A helix flanked by charged loops poses a mixed chemical problem: a binder has to cover exposed nonpolar side chains without stranding the neighboring charges away from water. This site, on a bacterial polymerase nucleotidyl transferase domain-containing protein, presented leucine, isoleucine, alanine and tryptophan among acidic residues and arginines. Nothing was measured: all structures and effects on binding were computed.

The target sequence: MASPGSETEKIITRYCEQLKKMGIVVEQTILFGSHARREAREGSDIDLVIVSSAFKDMSTRERLELLGIAAARLWQPIEALGYTPEESAHVEPATFLENIMQTGIPMG

The starting design, an 84-residue minibinder: SNELEAKRRHAENLVPLLHVLVQRYKYLVMVGASKKELRALLKTIEKLYNKIMKKSKYLTKKQVKFTKNFFRKFKKYAKKALAQ

Folding the sequences together gives this model.
């Protein structure tokens, strides 16, 4: 199984800390994309799903924009998607999210 | 000096705004916004990027490289989105 390097884990930890400062307590993080497949190259995005109850009252647009601000503040190439625990627990078959939840790497 | 630090903070704070606009662009693509809307936002994003680059002397080398790479990847994404 592919696993991320320690530098990627450190970056993800800082990202979650930044999100917490912005009011988003991260309950689960799932790494996907090239870093999860051990195919990442210099400059490759760190693709994440962020699970948090704080997203309950946020639109898709608001979640994407907030997650982008956090990445920019850390100067890290993070591309994140945000879901509530309920959304991540009740994933429709044959969707992009189902694939991420099945094939991604849970991070701390 | 406090003036130099203020200029650094101003330049640095434009980068999160660039990221917000890029995420907004991606959201508009997701919901099927018109190519007219996408081109208009692209122009706004390009203007902001150029503004950031004019202030690049207040950014570190890593910050400039990060911002250039981010914008380059976005431009590739936008080219594909408008070609469809």
């Amino acid at each position: 199984m592919a696993s991320p390097g320690s530098e990627t884990e450190k970056i993800i930890t800082r990202y979650c800390e930044q999100l917490k400062k912005m009011g988003i307590v991260v309950e689960q993080t799932i790494l996907f994309g090239s870093h999860a497949r051990r195919e990442a190259r210099e400059g490759s995005d760190i693709d994440l799903v962020i699970v948090s109850s704080a997203f309950k009252d946020m639109s898709t647009r608001e979640r994407l924009e907030l997650l982008g601000i956090a990445a920019a503040r850390l100067w890290q190439p993070i591309e994140a998607l945000g879901y509530t625990p309920e959304e991540s627990a009740h994933v429709e078959p044959a969707t992009f999210l189902e694939n991420i939840m099945q094939t991604g790497i849970p991070m701390g | 000096s406090n003036e130099l630090e203020a200029k650094r903070r101003h330049a640095e704070n434009l980068v999160p705004l660039l990221h917000v606009l890029v995420q907004r662009y991606k959201y508009l693509v997701m919901v099927g916004a018109s190519k007219k809307e996408l081109r208009a936002l692209l122009k706004t994003i390009e203007k902001l990027y150029n503004k950031i680059m004019k202030k690049s002397k207040y950014l570190t080398k890593k910050q400039v490289k990060f911002t250039k790479n981010f914008f380059r990847k976005f431009k590739k994404y936008a080219k594909k989105a408008l070609a469809q």

The binder's first helix lay along the target's helix, from Thr60 to Ala72, and reached the target's loop residue Trp75 and strand residue Glu79. Its third helix met the target loops spanning Trp75 to Pro77 and Glu42 to Asp45. Each trial made two mutations in the binder, working from the best design so far.

Trial 1 changed Lys26 to Gln and Tyr27 to Glu, and predicted binding was much weaker. On the first helix, Lys26 had formed a salt bridge with target Glu79, while Tyr27 had rested against target Thr60 and Arg61. The variant could not be placed reliably. Losing an ion pair and a broad ring together was a plausible cause.

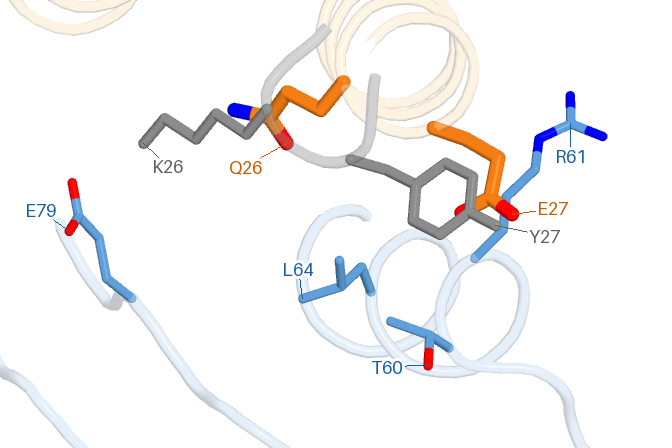
Lys26 to Gln and Tyr27 to Glu near target Thr60, Arg61, Leu64 and Glu79, with old side chains gray, new ones orange and target residues blue. In every panel, a dashed line is a polar contact in that particular model; the text counts only contacts that most of the models share.

In trial 2, Val20 to Glu and Tyr27 to Arg gave a far poorer predicted binder. Val20 had sat against target Glu65 and Ile69, and Tyr27 against target Arg61. Each mutation therefore risked bringing like charges together, although no dependable binding arrangement emerged to confirm this.

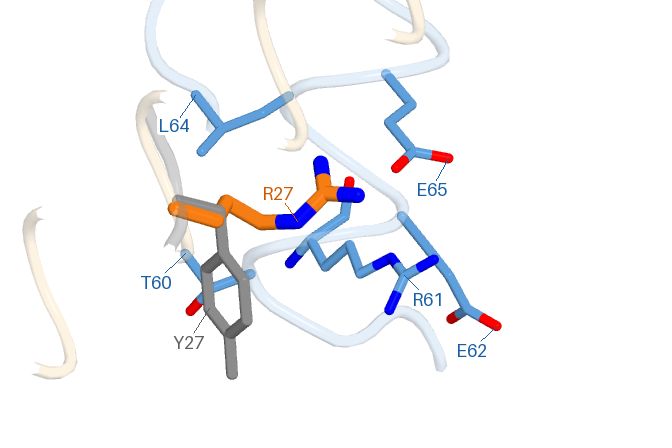
Tyr27 to Arg, overlaid on the earlier design's pose, near target Thr60, Arg61, Glu62, Leu64 and Glu65.

Trial 3 combined Glu12 to Met with Tyr27 to Phe and left predicted binding about the same. Met12 touched target Trp75 as the glutamate had, and Phe27 still lay against target Thr60 and Arg61. This suggested that the tyrosine's hydroxyl contributed little. The starting design was retained.

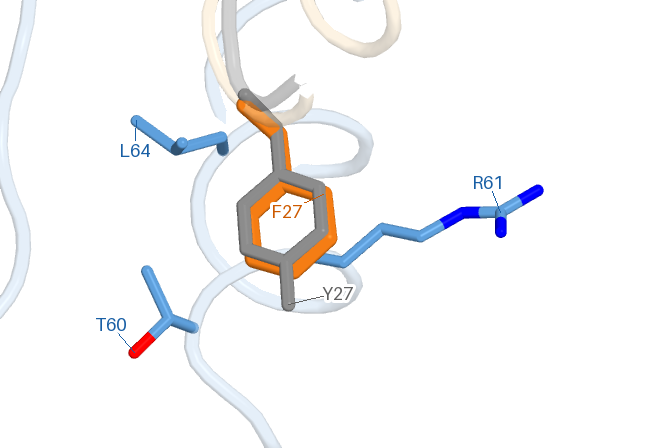
Tyr27 to Phe beside target Thr60, Arg61 and Leu64.

Trial 4, Ala40 to Lys with Lys75 to Met, was predicted to stabilize the complex. Neither position, on the binder's second and third helices respectively, made a persistent contact with the target before or after, so the contacts did not explain the gain. Both mutations were carried forward in the new best design so far.

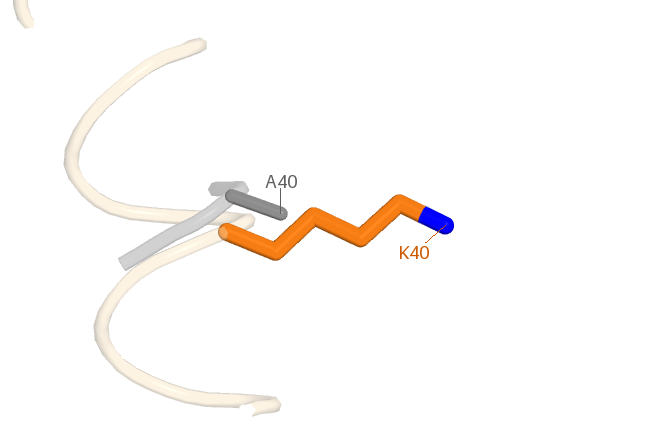
Ala40 to Lys, with no target residue near enough to be drawn.

With Tyr27 to Lys and Tyr49 to Phe, the design in trial 5 was predicted to bind much more weakly. In the best design so far, Tyr27 covered target Leu64 as well as Thr60 and Arg61, whereas Tyr49, on the second helix, had no lasting partner. The variant's placement was uncertain, but a flexible cation replacing a ring beside the target's arginine seemed the likelier cause.

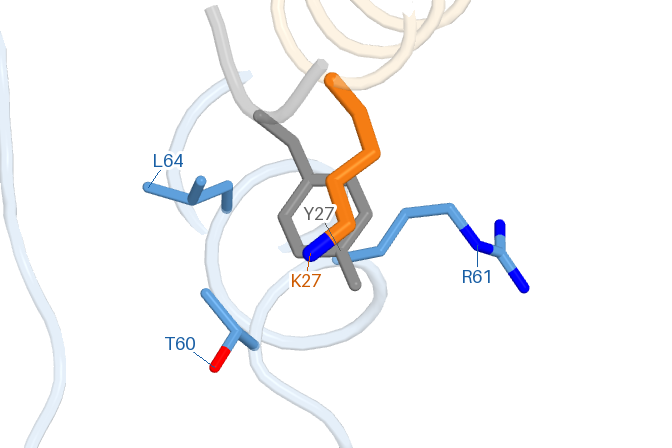
Tyr27 to Lys near target Thr60, Arg61 and Leu64.

Trial 6 introduced Val15 to Ile and Phe66 to His, a pair computed to be highly unfavorable. Both original residues had touched target Trp75, and Phe66, on the third helix, had also covered target Gln76 and Pro77. No convincing complex was obtained. Histidine's smaller, more polar ring may have suited this loop poorly, or isoleucine's extra carbon may have crowded it.

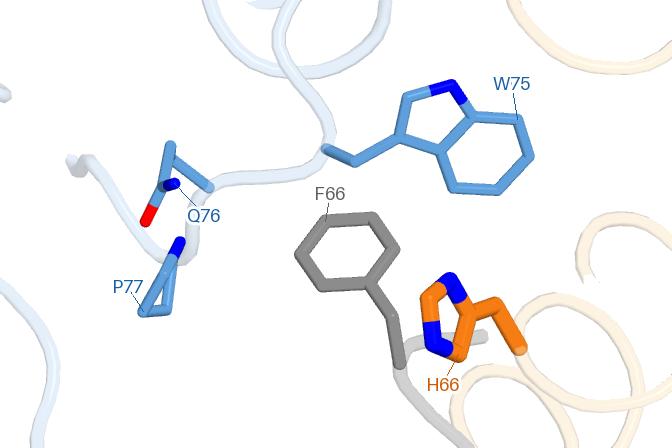
Phe66 to His beside target Trp75, Gln76 and Pro77.

Trial 7 paired Tyr27 to Lys with Met30 to Ile, and predicted binding was far weaker. Met30 had only grazed target Thr60 and Leu64, at the edge of the patch under Tyr27. As in trial 5, the binder had no well-defined position, and the recurrence with a different companion mutation pointed toward Lys27.

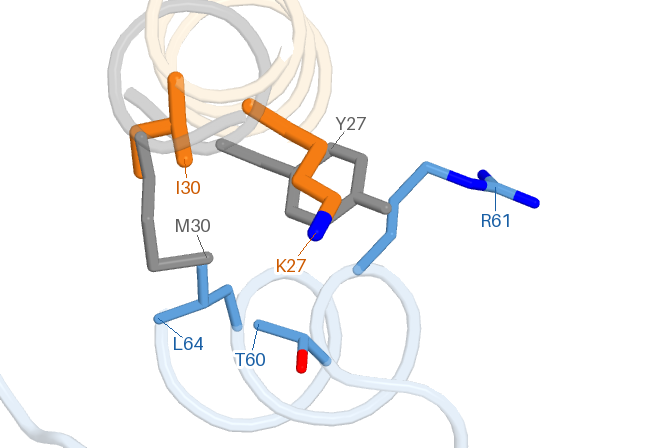
Tyr27 to Lys and Met30 to Ile near target Thr60, Arg61 and Leu64.

In trial 8, Val20 to Glu and Tyr27 to Gln were predicted to destabilize the complex greatly. The new contacts could not be assigned with confidence. Neutral glutamine avoided the like charge that Arg27 had brought toward target Arg61, but it still lacked a ring, and Glu20 again put an acid where valine had met target Glu65 and Ile69. Either could have been costly.

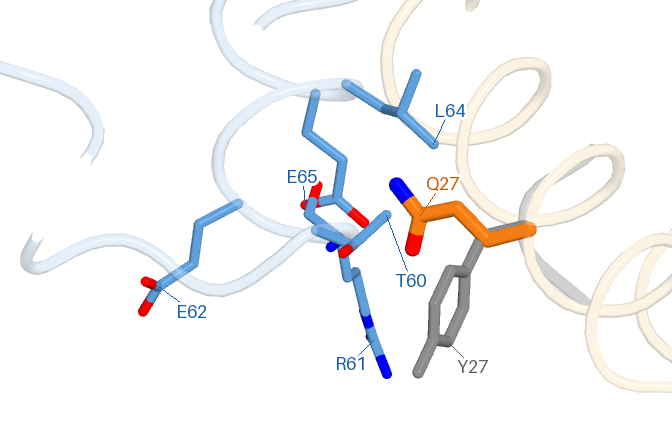
Tyr27 to Gln, superimposed on the earlier design's pose, with target Thr60, Arg61, Glu62, Leu64 and Glu65.

Trial 9 changed Met30 to His and Gln63 to Glu, producing a much poorer predicted binder. His30 gave up the light touch on target Thr60 and Leu64, while Glu63 stayed against target Trp75. Elsewhere, binder Glu12 lost contact with target Trp75, and binder Gln23 with target Glu65. A carboxylate is harder to desolvate than an amide, which may have unsettled the fit around the tryptophan.

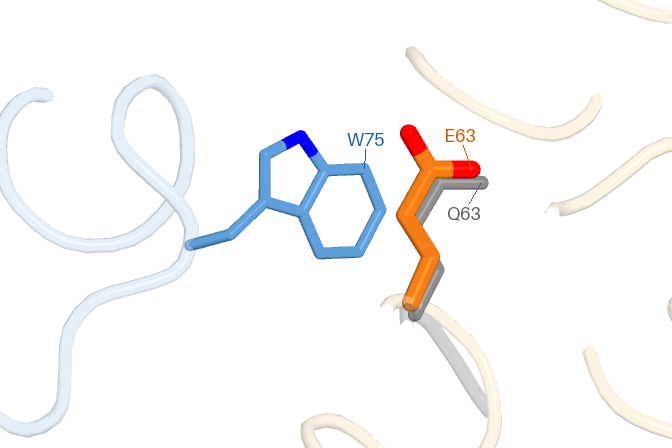
Gln63 to Glu next to target Trp75.

For trial 10, Val15 to Gly and Lys73 to Glu, predicted binding was much weaker. Val15 had leaned on target Trp75, and Lys73 had made a hydrogen bond to the backbone of target Gly43 and a salt bridge with target Asp45. No trustworthy arrangement remained. Glycine removed a side chain and may have loosened the helix, while glutamate probably repelled the aspartate.

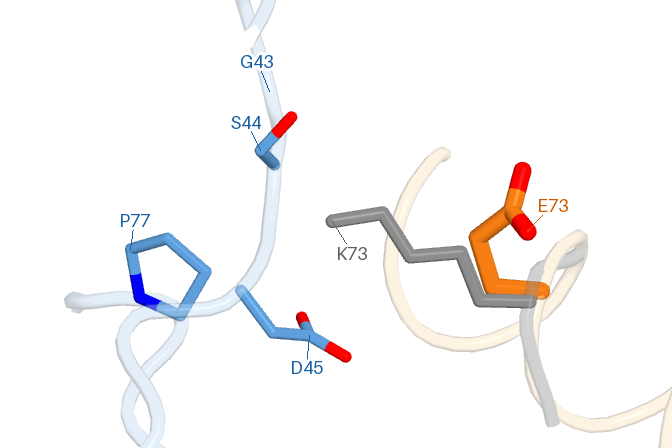
Lys73 to Glu near target Gly43, Ser44, Asp45 and Pro77.

Gln23 to Val and Arg24 to Gln, in trial 11, were computed to be strongly unfavorable. Val23 kept the contact with target Leu64 but lost that with target Glu65. Gln24 still lay against target Arg61, without the former salt bridge to Glu65. Relieving the repulsion between arginines apparently did not repay the loosened hold on that glutamate.

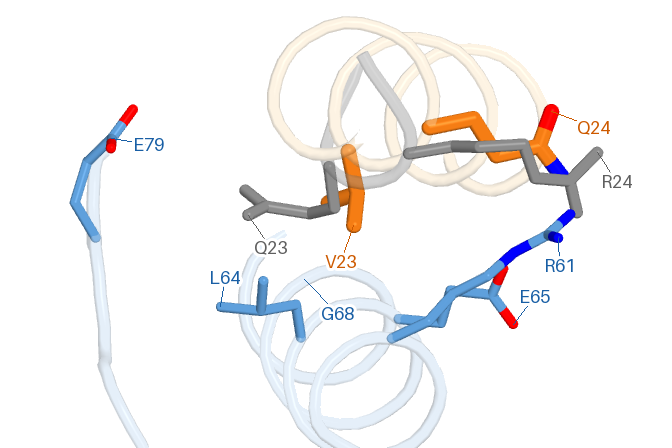
Gln23 to Val and Arg24 to Gln among target Arg61, Leu64, Glu65, Gly68 and Glu79.

Trial 12 made Tyr27 to Phe and Phe66 to Leu, and the variant was predicted to bind far more weakly. Phe27 met target Thr60 and Arg61 but not Leu64. Leu66 still reached target Trp75, Gln76 and Pro77. Since Phe27 had been tolerated in trial 3, suspicion fell mainly on leucine, whose branched chain can touch the same residues without offering a flat face.

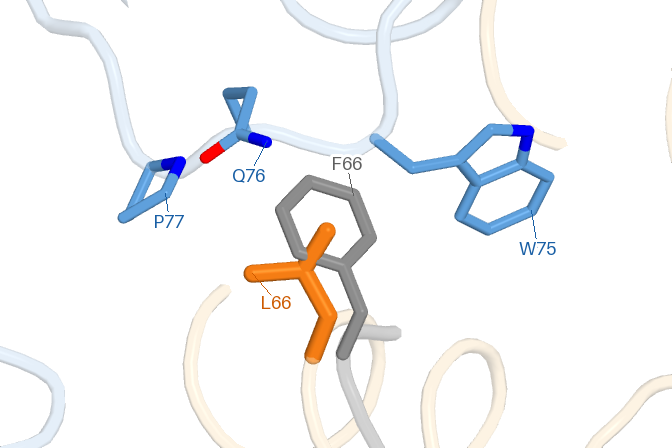
Phe66 to Leu beside target Trp75, Gln76 and Pro77.

In trial 13, Lys26 to Arg with Phe66 to Leu gave a far poorer predicted binder. Arg26 preserved the salt bridge with target Glu79, whereas Leu66 retained target Trp75 but lost Gln76 and Pro77. Together with trials 6 and 12, this suggested a preference for phenylalanine at binder position 66, though it was never mutated alone.

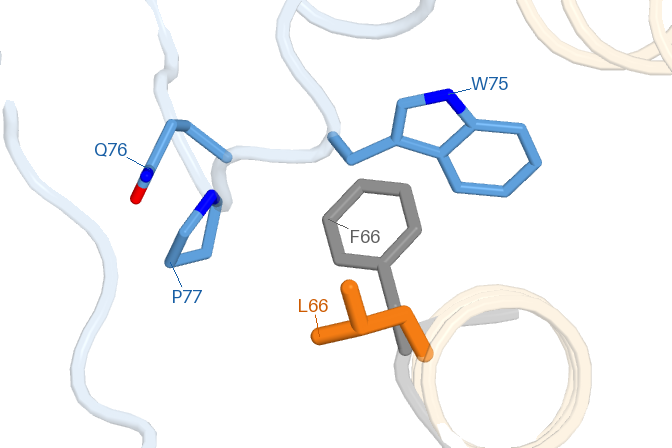
Phe66 to Leu with the target loop residues Trp75, Gln76 and Pro77.

Trial 14 changed Glu12 to Lys and Leu17 to Lys, and predicted binding was stronger. Lys12 lay against target Trp75 as its predecessor had, and position 17, also on the first helix, stayed without a regular partner. The contacts thus offered no explanation, although added positive charge may have complemented the site's acidic residues at longer range. Both lysines joined Lys40 and Met75 in the best design so far.

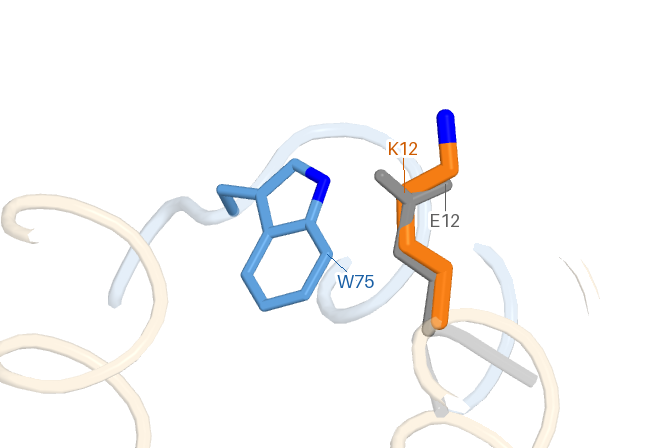
Glu12 to Lys next to target Trp75.

His19 to Leu and Lys73 to Arg, in trial 15, were predicted to destabilize the complex markedly. Leu19 spread from target Ala72 onto Gly68 and Ala71. Arg73 kept the salt bridge with target Asp45 and touched target Ser44, but the hydrogen bond to the Gly43 backbone disappeared. Binder Gln23 also parted from target Glu65. The wider packing may have come at the expense of polar geometry.

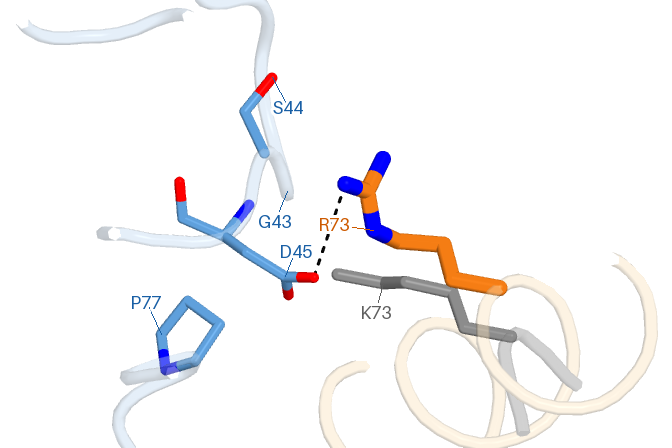
Lys73 to Arg near target Gly43, Ser44, Asp45 and Pro77.

Trial 16 combined Gln63 to Ala with Lys65 to Leu and was computed to be very unfavorable. Ala63 still touched target Trp75, with less surface to offer, while Leu65 lost the salt bridge to target Glu42 and found no replacement. A new contact between binder Pro16 and target Ile69 seemingly could not offset these changes on the third helix.

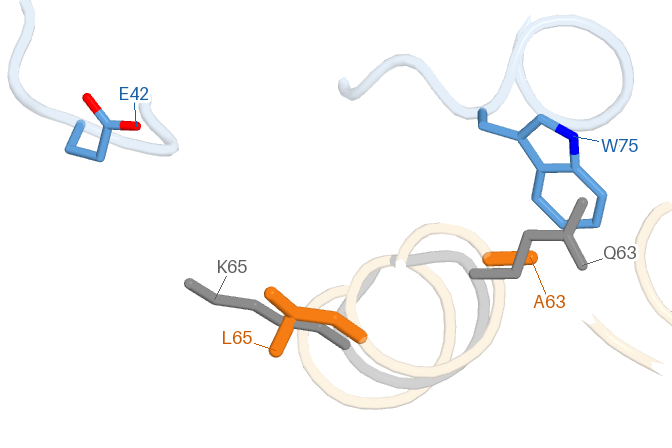
Gln63 to Ala and Lys65 to Leu with target Glu42 and Trp75.

After Gln23 to Arg and Tyr77 to Trp in trial 17, predicted binding was essentially unchanged. Arg23 kept target Leu64 and Glu65, reached Gly68, and added a hydrogen bond to the target's Ile78 backbone and a salt bridge with its Glu79. Binder position 77 remained unengaged. The cost of desolvating and ordering arginine may have cancelled its new interactions, and neither mutation was kept.

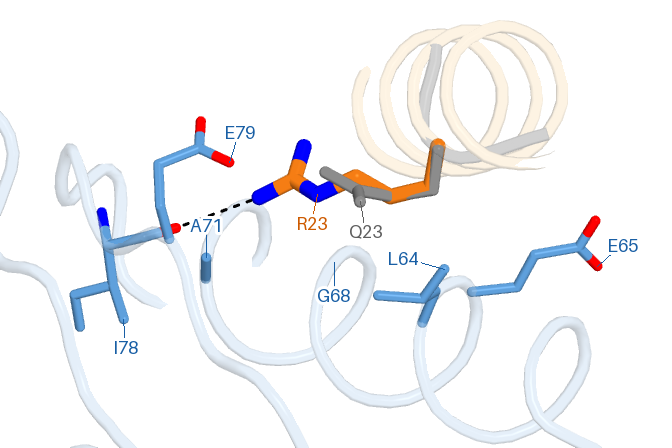
Gln23 to Arg among target Leu64, Glu65, Gly68, Ala71, Ile78 and Glu79.

Trial 18, Arg24 to Gln with Tyr27 to Leu, yielded a design predicted to bind much more weakly. Gln24 stayed against target Arg61 and exchanged the salt bridge with target Glu65 for a hydrogen bond. Leu27 touched target Arg61 and Leu64 but missed Thr60, and binder Gln23 lost target Glu65. A neutral amide and a smaller hydrophobe together appeared to be incomplete substitutes.

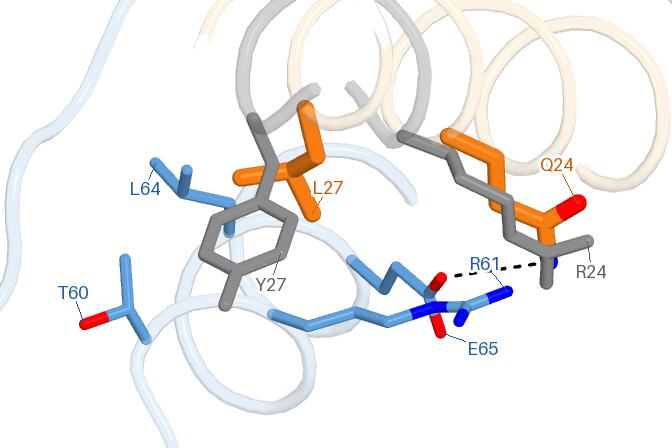
Arg24 to Gln and Tyr27 to Leu near target Thr60, Arg61, Leu64 and Glu65.

The best design overall came from trial 14 and carried Glu12 to Lys, Leu17 to Lys, Ala40 to Lys and Lys75 to Met. It was predicted to bind far more tightly than the start, with a confidently modelled interface.

Its sequence: SNELEAKRRHAKNLVPKLHVLVQRYKYLVMVGASKKELRKLLKTIEKLYNKIMKKSKYLTKKQVKFTKNFFRKFMKYAKKALAQ

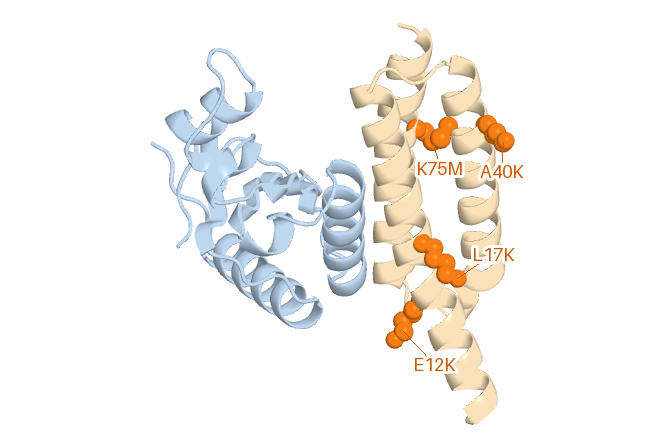
The whole final complex, with the target pale blue, the binder pale orange and side chains that differ from the start as orange spheres.

The predictions favored a binder with aromatic rings at two positions: Tyr27, or possibly phenylalanine, over target Thr60, Arg61 and Leu64, and Phe66 against the target loop from Trp75 to Pro77. Compact nonpolar residues lay between them, with Val15 on target Trp75, Pro16 on target Ala72 and Val20 on target Glu65 and Ile69, supported by the binder's polar His19, Gln23 and Gln63. Around this surface, the favored designs answered acids with bases: binder Arg24, Lys26, Lys65 and Lys73 paired with target Glu65, Glu79, Glu42 and Asp45, respectively. Binder position 12 accepted varied side chains, and the computed gains came with largely unchanged contacts.

Because mutations came in pairs, these individual preferences remained inferences. The predictions argued against replacing either ring with an aliphatic or strongly polar side chain, putting an acid at binder position 20, 63 or 73, giving up the salt bridges, or trading the hydrogen bond from Lys73 to the target's backbone for extra packing.